Antibody substitutions against an acyl-CoA thioester hydrolase

The starting design is an antibody Fv whose heavy chain (HC) and light chain (LC) sit on two helical stretches of an acyl-CoA thioester hydrolase. Structures and binding effects here are computed predictions, with no experimental measurements behind them.

Target: MAEKLTDYKFKTDIPIRFSDIDSLGHVNNAVYLTYFEIARTNYWKDAIGWNWNNAGIIIGRSEINYLKQITVQDKIACYVRTIRIGNSSFDVMHVLVKVTPQGEEIVTTGKTVCISYDYSANKSVSIPPDERRSMIAFDEPRLILNTN

Starting design: VH: DVQLQESGPSLVKPSQTLSLTCSVTGDSLTNGRISWIRKFPGNRLEYMGYVGYSGFTQYNPSLKSRISITRDTSKNQYYLDLNSVTTEDTATYYCANDHLRYWGQGTLVTVSA VL: DIVLTQSPATLSVTPGNSVSLSCRASQSIDDALHWYQQKSHESPRLLIKYASERLSGIPSRFRGRGRGTRFRLSINSVETEDFGMYFCQQAVKVISTFGGGTKLEIK

In silico complex, binder last:
């Protein structure tokens, strides 16, 4: 899928650590999941205002498309948006960019299927109304309608 | 318990920059988002914009090129800069957090020659 | 642009009587409507979120209702501490808008 950065309203810088780099000088593929988690956490805090007393979130699935490698010298940022909302699940897209004087270059994309969760009851729950409304207001995602 | 307090000049001349500080004390239960809202004479409220914990901002389009909201996390302070002010910017300015649940006391800023 | 129109602009009431304040949206906002109170010399105070959800610590005499384009805030048996300004706010968009306010004053 060709991602258009102009569709995204939220971006956050991502720190690269020396421990992220493998012996070949590139960020280890598994570490990209950590970068997405940092970005999602900032997104939920700053863009959505998620109140964790209302519900938790667990990850059901992650998909990553590695386009270009990243080194410790690179400056990177991550764009995040919610693209689809169902009853208890919602899909969050991530676009990792390399920041250069010439602009931003897409290096990785990924989708995470997130599930609203009640840890005390140990089960998925409907997305709380406040958090659902916030994601709709911020990103105008595709809504999954419960029709029959 | 979260407390917010606005500070800055009460009088600003036209064409200058209005600069205000919001000092936040208390629990980190705030989501880290600080909004600026102003109340004009005649009781009209306008949401100006916010800055988030990570430095992310959104601004009211009516203020777009004139507004800047920034923060200093080490001081727990948040800043509003409004450029090129006119007498129409005379208002009481508030900072607020958490979907506008907690508000500062407000500070009246008069723009006058 | 979502425009909120509050009516009446001023509402005079004797303490003990009940009142209803109106907020009308220019387009459907479902239940994404908040109510604030601002007393003289005080900051705004959030009373009700999402049309009907009263915040903790708000007296039960405050009740909100509505969906779509028409919303009301009711105050049963108004007390002297209730006088002041009341504002509605739409929460459909991140950069939100407010209604013009209703002044609740002693008759």
């Amino acid at each position: 899928m060709a991602e258009k950065l102009t569709d995204y309203k939220f971006k956050t810088d991502i720190p690269i650590r020396f421990s992220d780099i493998d012996s070949l000088g590139h960020v280890n593929n598994a570490v990209y999941l950590t970068y997405f988690e940092i970005a999602r956490t900032n997104y939920w805090k700053d863009a959505i205002g998620w109140n964790w007393n209302n519900a938790g979130i667990i990850i059901g699935r992650s998909e990553i498309n590695y386009l270009k490698q990243i080194t410790v010298q690179d400056k990177i940022a991550c764009y995040v948006r919610t693209i689809r909302i169902g009853n208890s699940s919602f899909d969050v897209m991530h676009v990792l960019v390399k920041v250069t004087p010439q602009g931003e270059e897409i290096v990785t994309t990924g989708k995470t299927v997130c599930i609203s969760y009640d840890y005390s009851a140990n089960k998925s729950v409907s997305i709380p109304p406040d958090e659902r409304r916030s994601m709709i207001a911020f990103d105008e995602p595709r809504l999954i309608l419960n029709t029959n | 318990d979260v407390q917010l307090q606005e500070s800055g000049p009460s009088l600003v001349k036209p064409s200058q920059t209005l600069s205000l500080t919001c000092s936040v004390t208390g629990d980190s239960l705030t989501n880290g988002r600080i909004s600026w809202i102003r109340k004009f004479p005649g009781n009209r409220l306008e949401y100006m914009g916010y800055v988030g914990y990570s430095g992310f901002t959104q601004y009211n389009p009516s203020l777009k090129s004139r507004i800047s909201i920034t923060r200093d996390t080490s001081k727990n302070q948040y800043y509003l800069d409004l450029n090129s002010v006119t007498t129409e910017d005379t208002a009481t300015y508030y900072c607020a957090n958490d979907h506008l649940r907690y508000w500062g006391q407000g500070t009246l800023v008069t723009v006058s020659a | 642009d979502i425009v909120l129109t509050q009516s009446p602009a001023t509402l005079s009431v004797t303490p003990g009587n009940s009142v209803s304040l109106s907020c009308r949206a220019s387009q459907s906002i479902d239940d994404a409507l908040h109510w604030y109170q601002q007393k003289s010399h005080e900051s705004p105070r959030l009373l009700i979120k999402y049309a009907s959800e009263r915040l903790s610590g708000i007296p039960s005499r405050f009740r909100g209702r509505g969906r779509g384009t028409r919303f009301r805030l009711s105050i049963n048996s108004v007390e002297t501490e209730d006088f002041g300004m009341y504002f509605c706010q739409q929460a459909v968009k991140v950069i939100s808008t407010f209604g013009g306010g209703t002044k609740l004053e002693i008759k």

Numbering runs sequentially along each chain, and residues without an HC or LC label are the target's. HC Arg33, Tyr53 and Ser54 hydrogen-bond to helical Asp46, while HC Phe56 lies against Lys9, Phe10 and Phe138. On the second helix, Arg133 meets LC Asp31 and Tyr50. Each round modifies the working design, the best so far.

Round 1. HC Gln58→Leu replaces a CDR-H2 residue resting on Phe138. Computed binding goes up, and the substitution is kept. Leucine only grazes Phe138, but LC Lys93 gains a salt bridge to Glu140 and LC Val94 settles against Ala137. The benefit may come from a small reseating of the Fv.

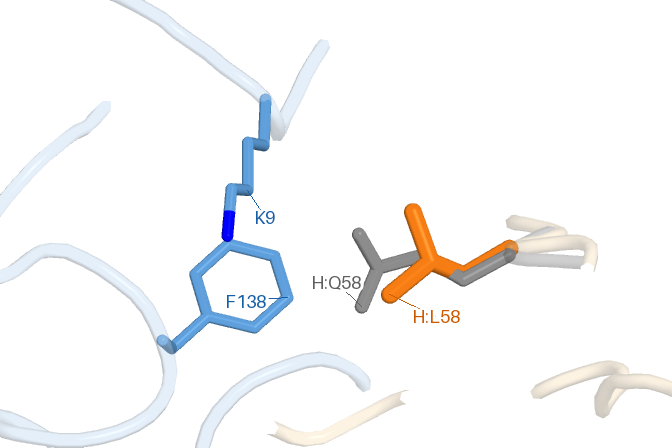
HC Gln58→Leu near Lys9 and Phe138, with the old side chain gray, the new one orange and target residues blue. Throughout, dashed lines are the polar contacts of just the one model drawn; only those that persist from model to model count as bonds in the text.

Round 2. HC Tyr50→Arg and HC Tyr53→Leu change two residues that hydrogen-bond to Asp46; HC Tyr53 also leans on Lys45. The pair is predicted to weaken binding sharply. The arginine bonds to the Ala47 backbone instead, and the leucine keeps its main-chain bond but loses Lys45. Either change could be responsible.

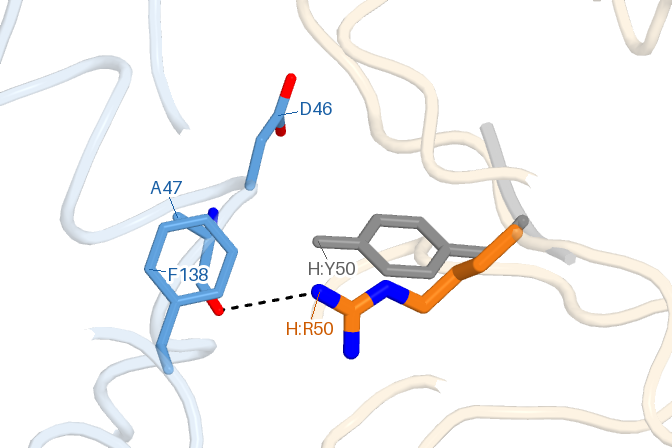
HC Tyr50→Arg with Asp46, Ala47 and Phe138.

Round 3. HC Arg33→Ile, Tyr50→Asn, Phe56→Tyr and Asp98→Leu come together. The first three all touch Asp46, and the last brushes Gly49. Computed binding falls steeply, and the model cannot place the Fv reliably. Removing two side chains that bond to the target backbone is a plausible cause.

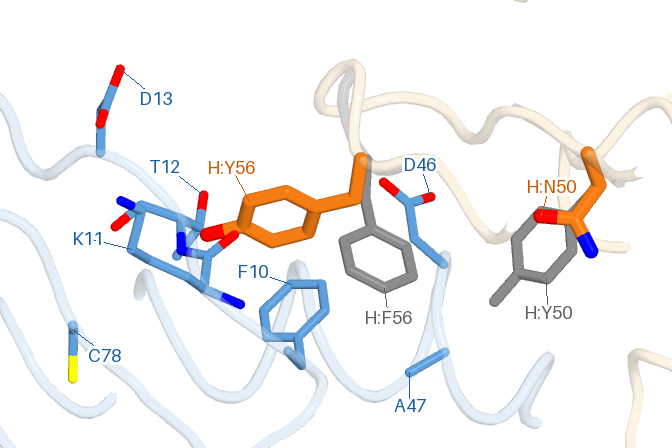
HC Phe56→Tyr and Tyr50→Asn overlaid on the earlier pose, near Phe10, Asp46 and Ala47.

Round 4. HC Gly32→Ala and Tyr53→Arg alter residues beside Asp46, while HC Asp98→Phe and His99→Phe alter light CDR-H3 contacts with Gly49. This set is predicted to impair binding severely, leaving no dependable pose. Arginine beside Lys45, or added bulk where glycine stood, might be at fault.

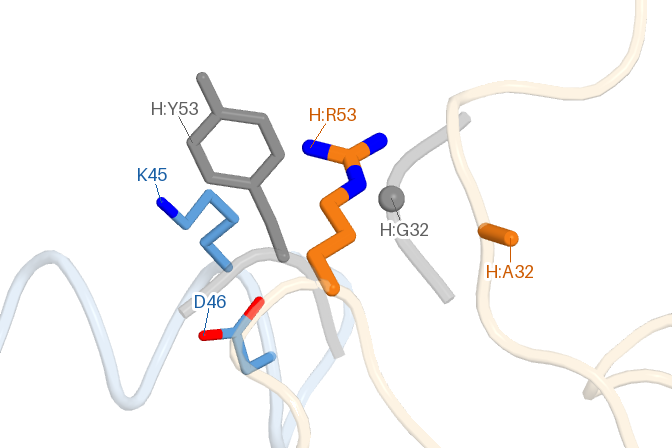
HC Tyr53→Arg and Gly32→Ala beside Lys45 and Asp46.

Round 5. HC Gly32→Gln, Arg33→Leu and Tyr50→Val change residues around Asp46, and LC Tyr50→Trp enlarges the ring against Arg133. Computed binding drops a long way, and the docking is uncertain. As in round 3, aliphatic or shorter replacements probably cannot reproduce the bonds from HC Arg33 and Tyr50.

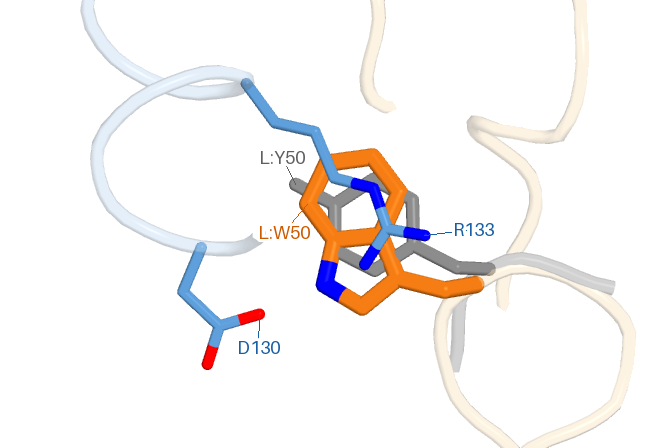
LC Tyr50→Trp superimposed on the earlier pose, with Asp130 and Arg133.

Round 6. HC Ser54→Thr adds a methyl to a residue that touches Asn42 and bonds to Asp46. LC Val94→Thr puts a hydroxyl on a CDR-L3 residue lying against Ala137 and Phe138. Together they are predicted to strengthen binding, and both enter the working design. HC Thr54 keeps serine's bonds and now also packs against Asp46, while LC Thr94 retains Phe138. A snugger fit at Asp46 could explain the gain, though neither substitution is tested alone.

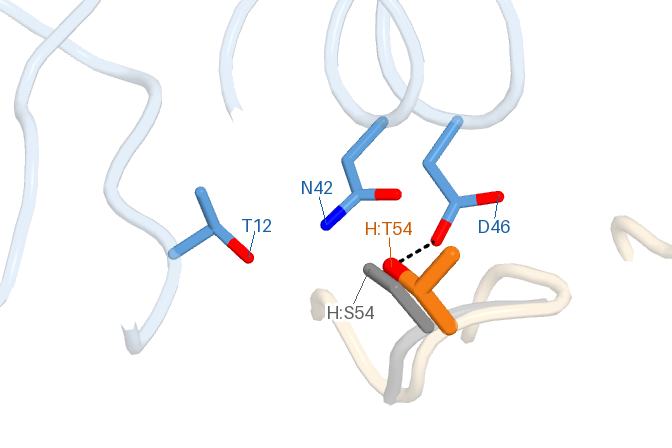
HC Ser54→Thr with Thr12, Asn42 and Asp46.

Round 7. HC Arg33→Glu reverses the charge of the residue bonding to the Asp46 and Ala47 backbone. HC Phe56→Tyr adds a hydroxyl to the ring among Lys9, Phe10, Asp46 and Phe138. Computed binding goes down heavily, with no trustworthy pose. Glutamate cannot donate arginine's hydrogen bonds and may repel Asp46, although the tyrosine could contribute too.

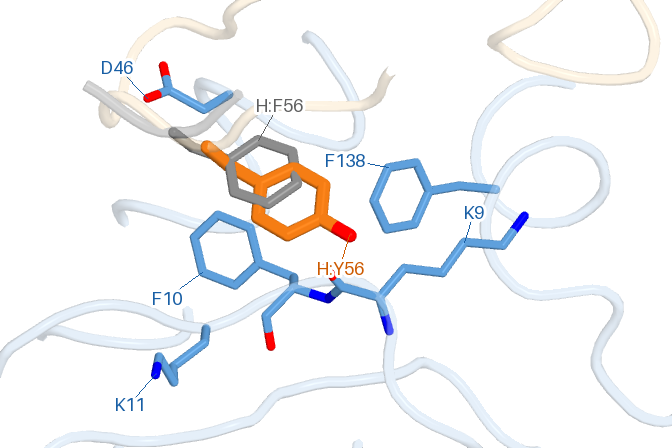
HC Phe56→Tyr placed on the earlier pose, among Lys9, Phe10, Lys11, Asp46 and Phe138.

Round 8. HC Thr30→Ser changes a residue with no lasting target contact, and LC Asp31→Glu lengthens the acid paired with Arg133. Predicted binding is essentially unchanged, so neither is kept. The salt bridge survives and LC Thr94 gains a main-chain bond to Ala137. Flexible Arg133 apparently accommodates either acid.

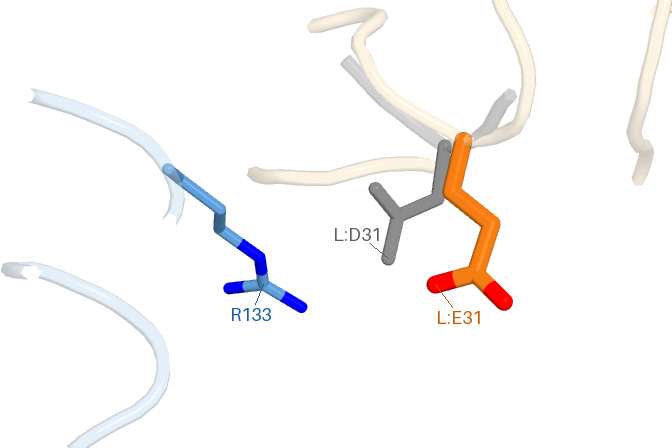
LC Asp31→Glu beside Arg133.

Round 9. HC Arg33→Phe, Tyr53→Arg and Thr54→Ser alter three partners of Asp46, and HC Thr57→Ala alters a residue without steady contact. The combination is predicted to weaken binding greatly, and its placement is unresolved. Serine served at this position earlier, so suspicion falls more on the first two substitutions.

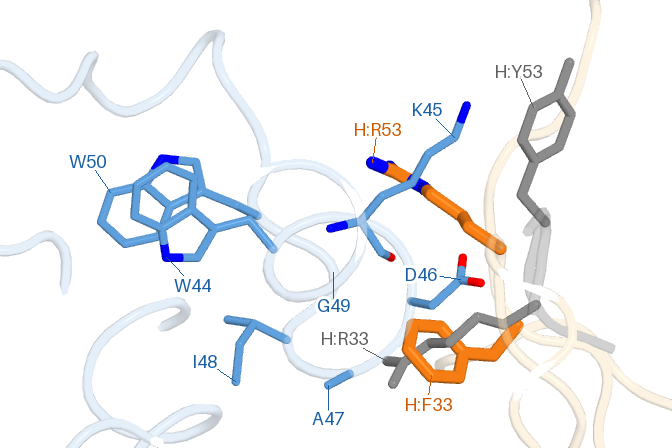
HC Arg33→Phe and Tyr53→Arg overlaid on the earlier pose, along Trp44 to Trp50.

Round 10. HC Tyr53→Glu alone replaces the ring that leans on Lys45 and whose main chain bonds to Asp46. Computed binding holds about level, and the working design stands. Glutamate preserves both contacts, suggesting that the aromatic ring is dispensable.

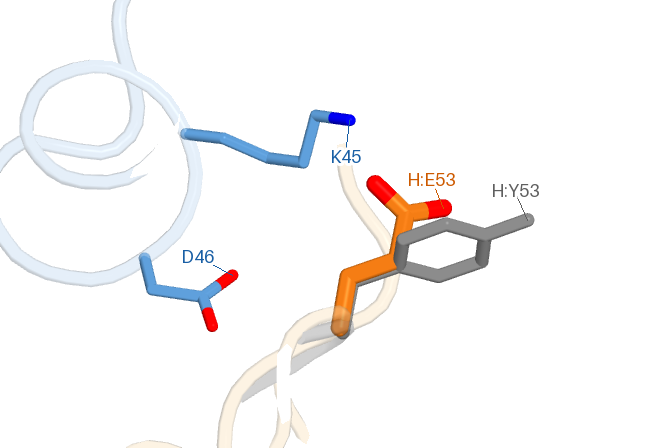
HC Tyr53→Glu with Lys45 and Asp46.

Round 11. LC Thr94→Trp puts a large ring in place of the small residue against Phe138. It makes little difference to predicted binding and is set aside. Tryptophan keeps Phe138, reaches Lys9 and forms a main-chain bond to Ala137. There seems to be room here, but the extra contacts bring no evident reward.

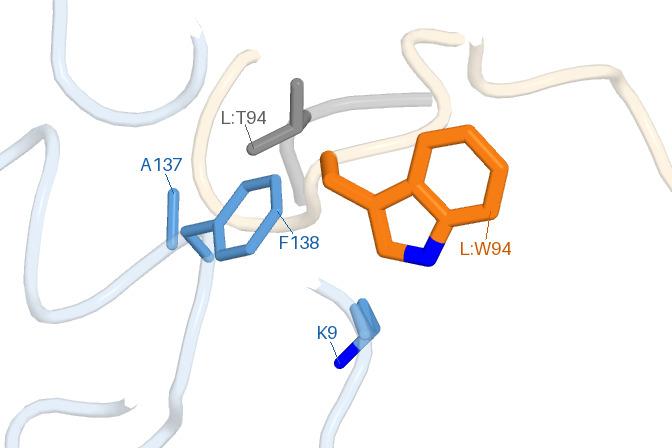
LC Thr94→Trp with Lys9, Ala137 and Phe138.

Round 12. HC Tyr53→Lys and Thr54→Arg put positive charges on residues touching Asn42, Lys45 and Asp46. These are predicted to impair binding. Yet the lysine keeps tyrosine's contacts, the arginine bonds to Asn42, and the main chain at HC Gly55 and Phe56 gains bonds to Asp46. The lost threonine side-chain bond to Asp46, or two cations against Lys45, may outweigh those additions.

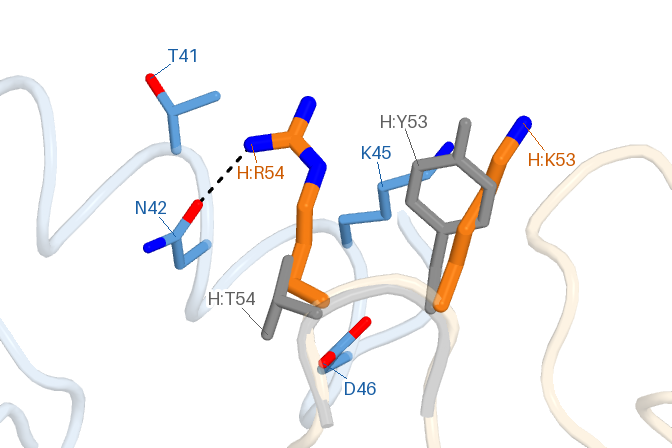
HC Thr54→Arg and Tyr53→Lys with Thr41, Asn42, Lys45 and Asp46.

Round 13. HC Tyr53→Glu returns at the Lys45 contact, joined by LC Val92→Ile, where valine skims Ala137, and by HC Asp98→Phe and LC Asp30→Tyr, at positions without steady contact. Computed binding goes up, and all four are carried forward. HC Glu53 keeps its contacts, though its charge lies close to Asp46. LC Ile92 brushes Ile136 and Ala137, and neither new ring engages the target steadily. Elsewhere, HC Leu58 reaches Lys9 and LC Thr94 bonds to the Ala137 backbone, while Asp130 loses both its salt bridge to LC Lys49 and its unfavorable proximity to LC Glu53. The glutamate was neutral alone, so the gain probably involves the other substitutions, perhaps through a shift in seating.

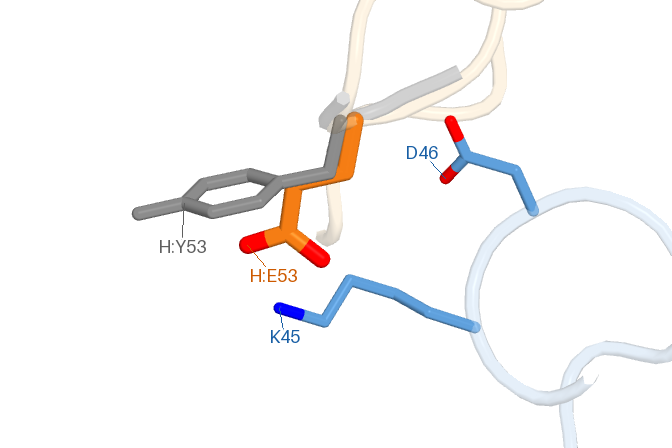
HC Tyr53→Glu beside Lys45 and Asp46.

Round 14. HC Phe56→Leu shrinks the ring among Lys9, Phe10, Asp46 and Phe138, and LC Tyr50→His shrinks the one against Arg133. The prediction is for much weaker binding, without a settled pose. Either smaller side chain may leave its patch poorly covered.

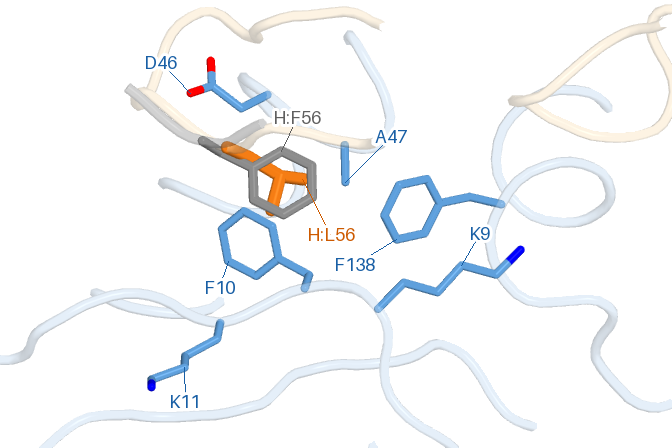
HC Phe56→Leu superimposed on the earlier pose, with Lys9, Phe10, Lys11, Asp46, Ala47 and Phe138.

Round 15. HC Tyr50→Ser and Thr54→Ile change two hydrogen-bond partners of Asp46. LC Tyr50→Phe removes a hydroxyl near Arg133, and LC Ile92→Trp enlarges a slight contact with Ile136 and Ala137. Computed binding goes down markedly, and no convincing pose emerges. Serine is probably too short to reach Asp46 and isoleucine has no hydroxyl, but the LC changes may share the blame.

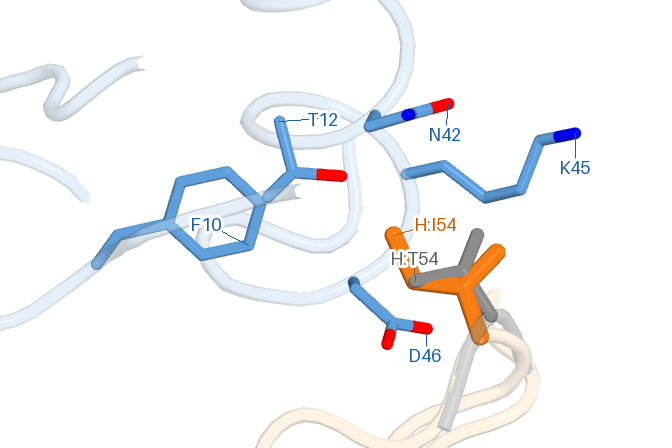
HC Thr54→Ile near Phe10, Thr12, Asn42, Lys45 and Asp46.

The best design overall comes from round 13. It carries HC Tyr53→Glu, Ser54→Thr, Gln58→Leu and Asp98→Phe, with LC Asp30→Tyr, Val92→Ile and Val94→Thr. Its interface is confidently modelled, and it is predicted to bind far more strongly than the starting design.

Final design: VH: DVQLQESGPSLVKPSQTLSLTCSVTGDSLTNGRISWIRKFPGNRLEYMGYVGETGFTLYNPSLKSRISITRDTSKNQYYLDLNSVTTEDTATYYCANFHLRYWGQGTLVTVSA VL: DIVLTQSPATLSVTPGNSVSLSCRASQSIYDALHWYQQKSHESPRLLIKYASERLSGIPSRFRGRGRGTRFRLSINSVETEDFGMYFCQQAIKTISTFGGGTKLEIK

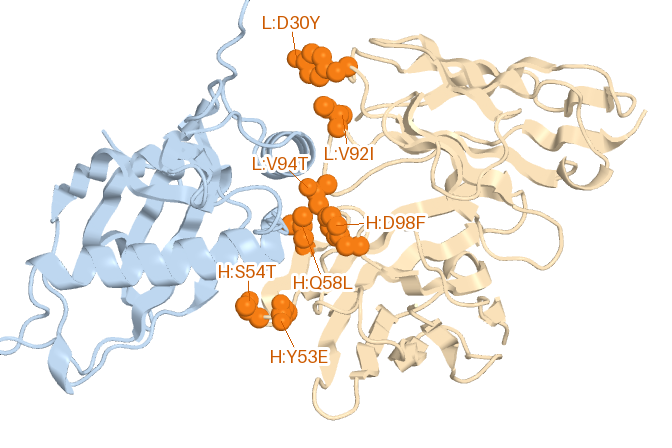
The final complex, with the target pale blue, the binder pale orange and side chains that differ from the start as orange spheres.

Against this target, the predictions favor surrounding Asp46 with HC Arg33 for packing, HC Tyr50 for a bond to its backbone, and a small hydroxyl residue at HC position 54. HC position 53 bonds through its main chain and accepts tyrosine or glutamate. The patch formed by Lys9, Phe10 and Phe138 suits phenylalanine at HC position 56, with leucine at 58.

On the light chain, the predictions favor an acid of either length at position 31, with Tyr50 and Glu53 also meeting the target's Arg133. LC Lys93 pairs with Glu140, and LC Thr94 bonds to the Ala137 and Phe138 backbone.

The predictions argue against positive charges facing Lys45 and against replacing HC Arg33, HC Tyr50, HC Phe56 or LC Tyr50. Every variant doing so loses computed binding, though each carries several substitutions, so these cautions remain inferences.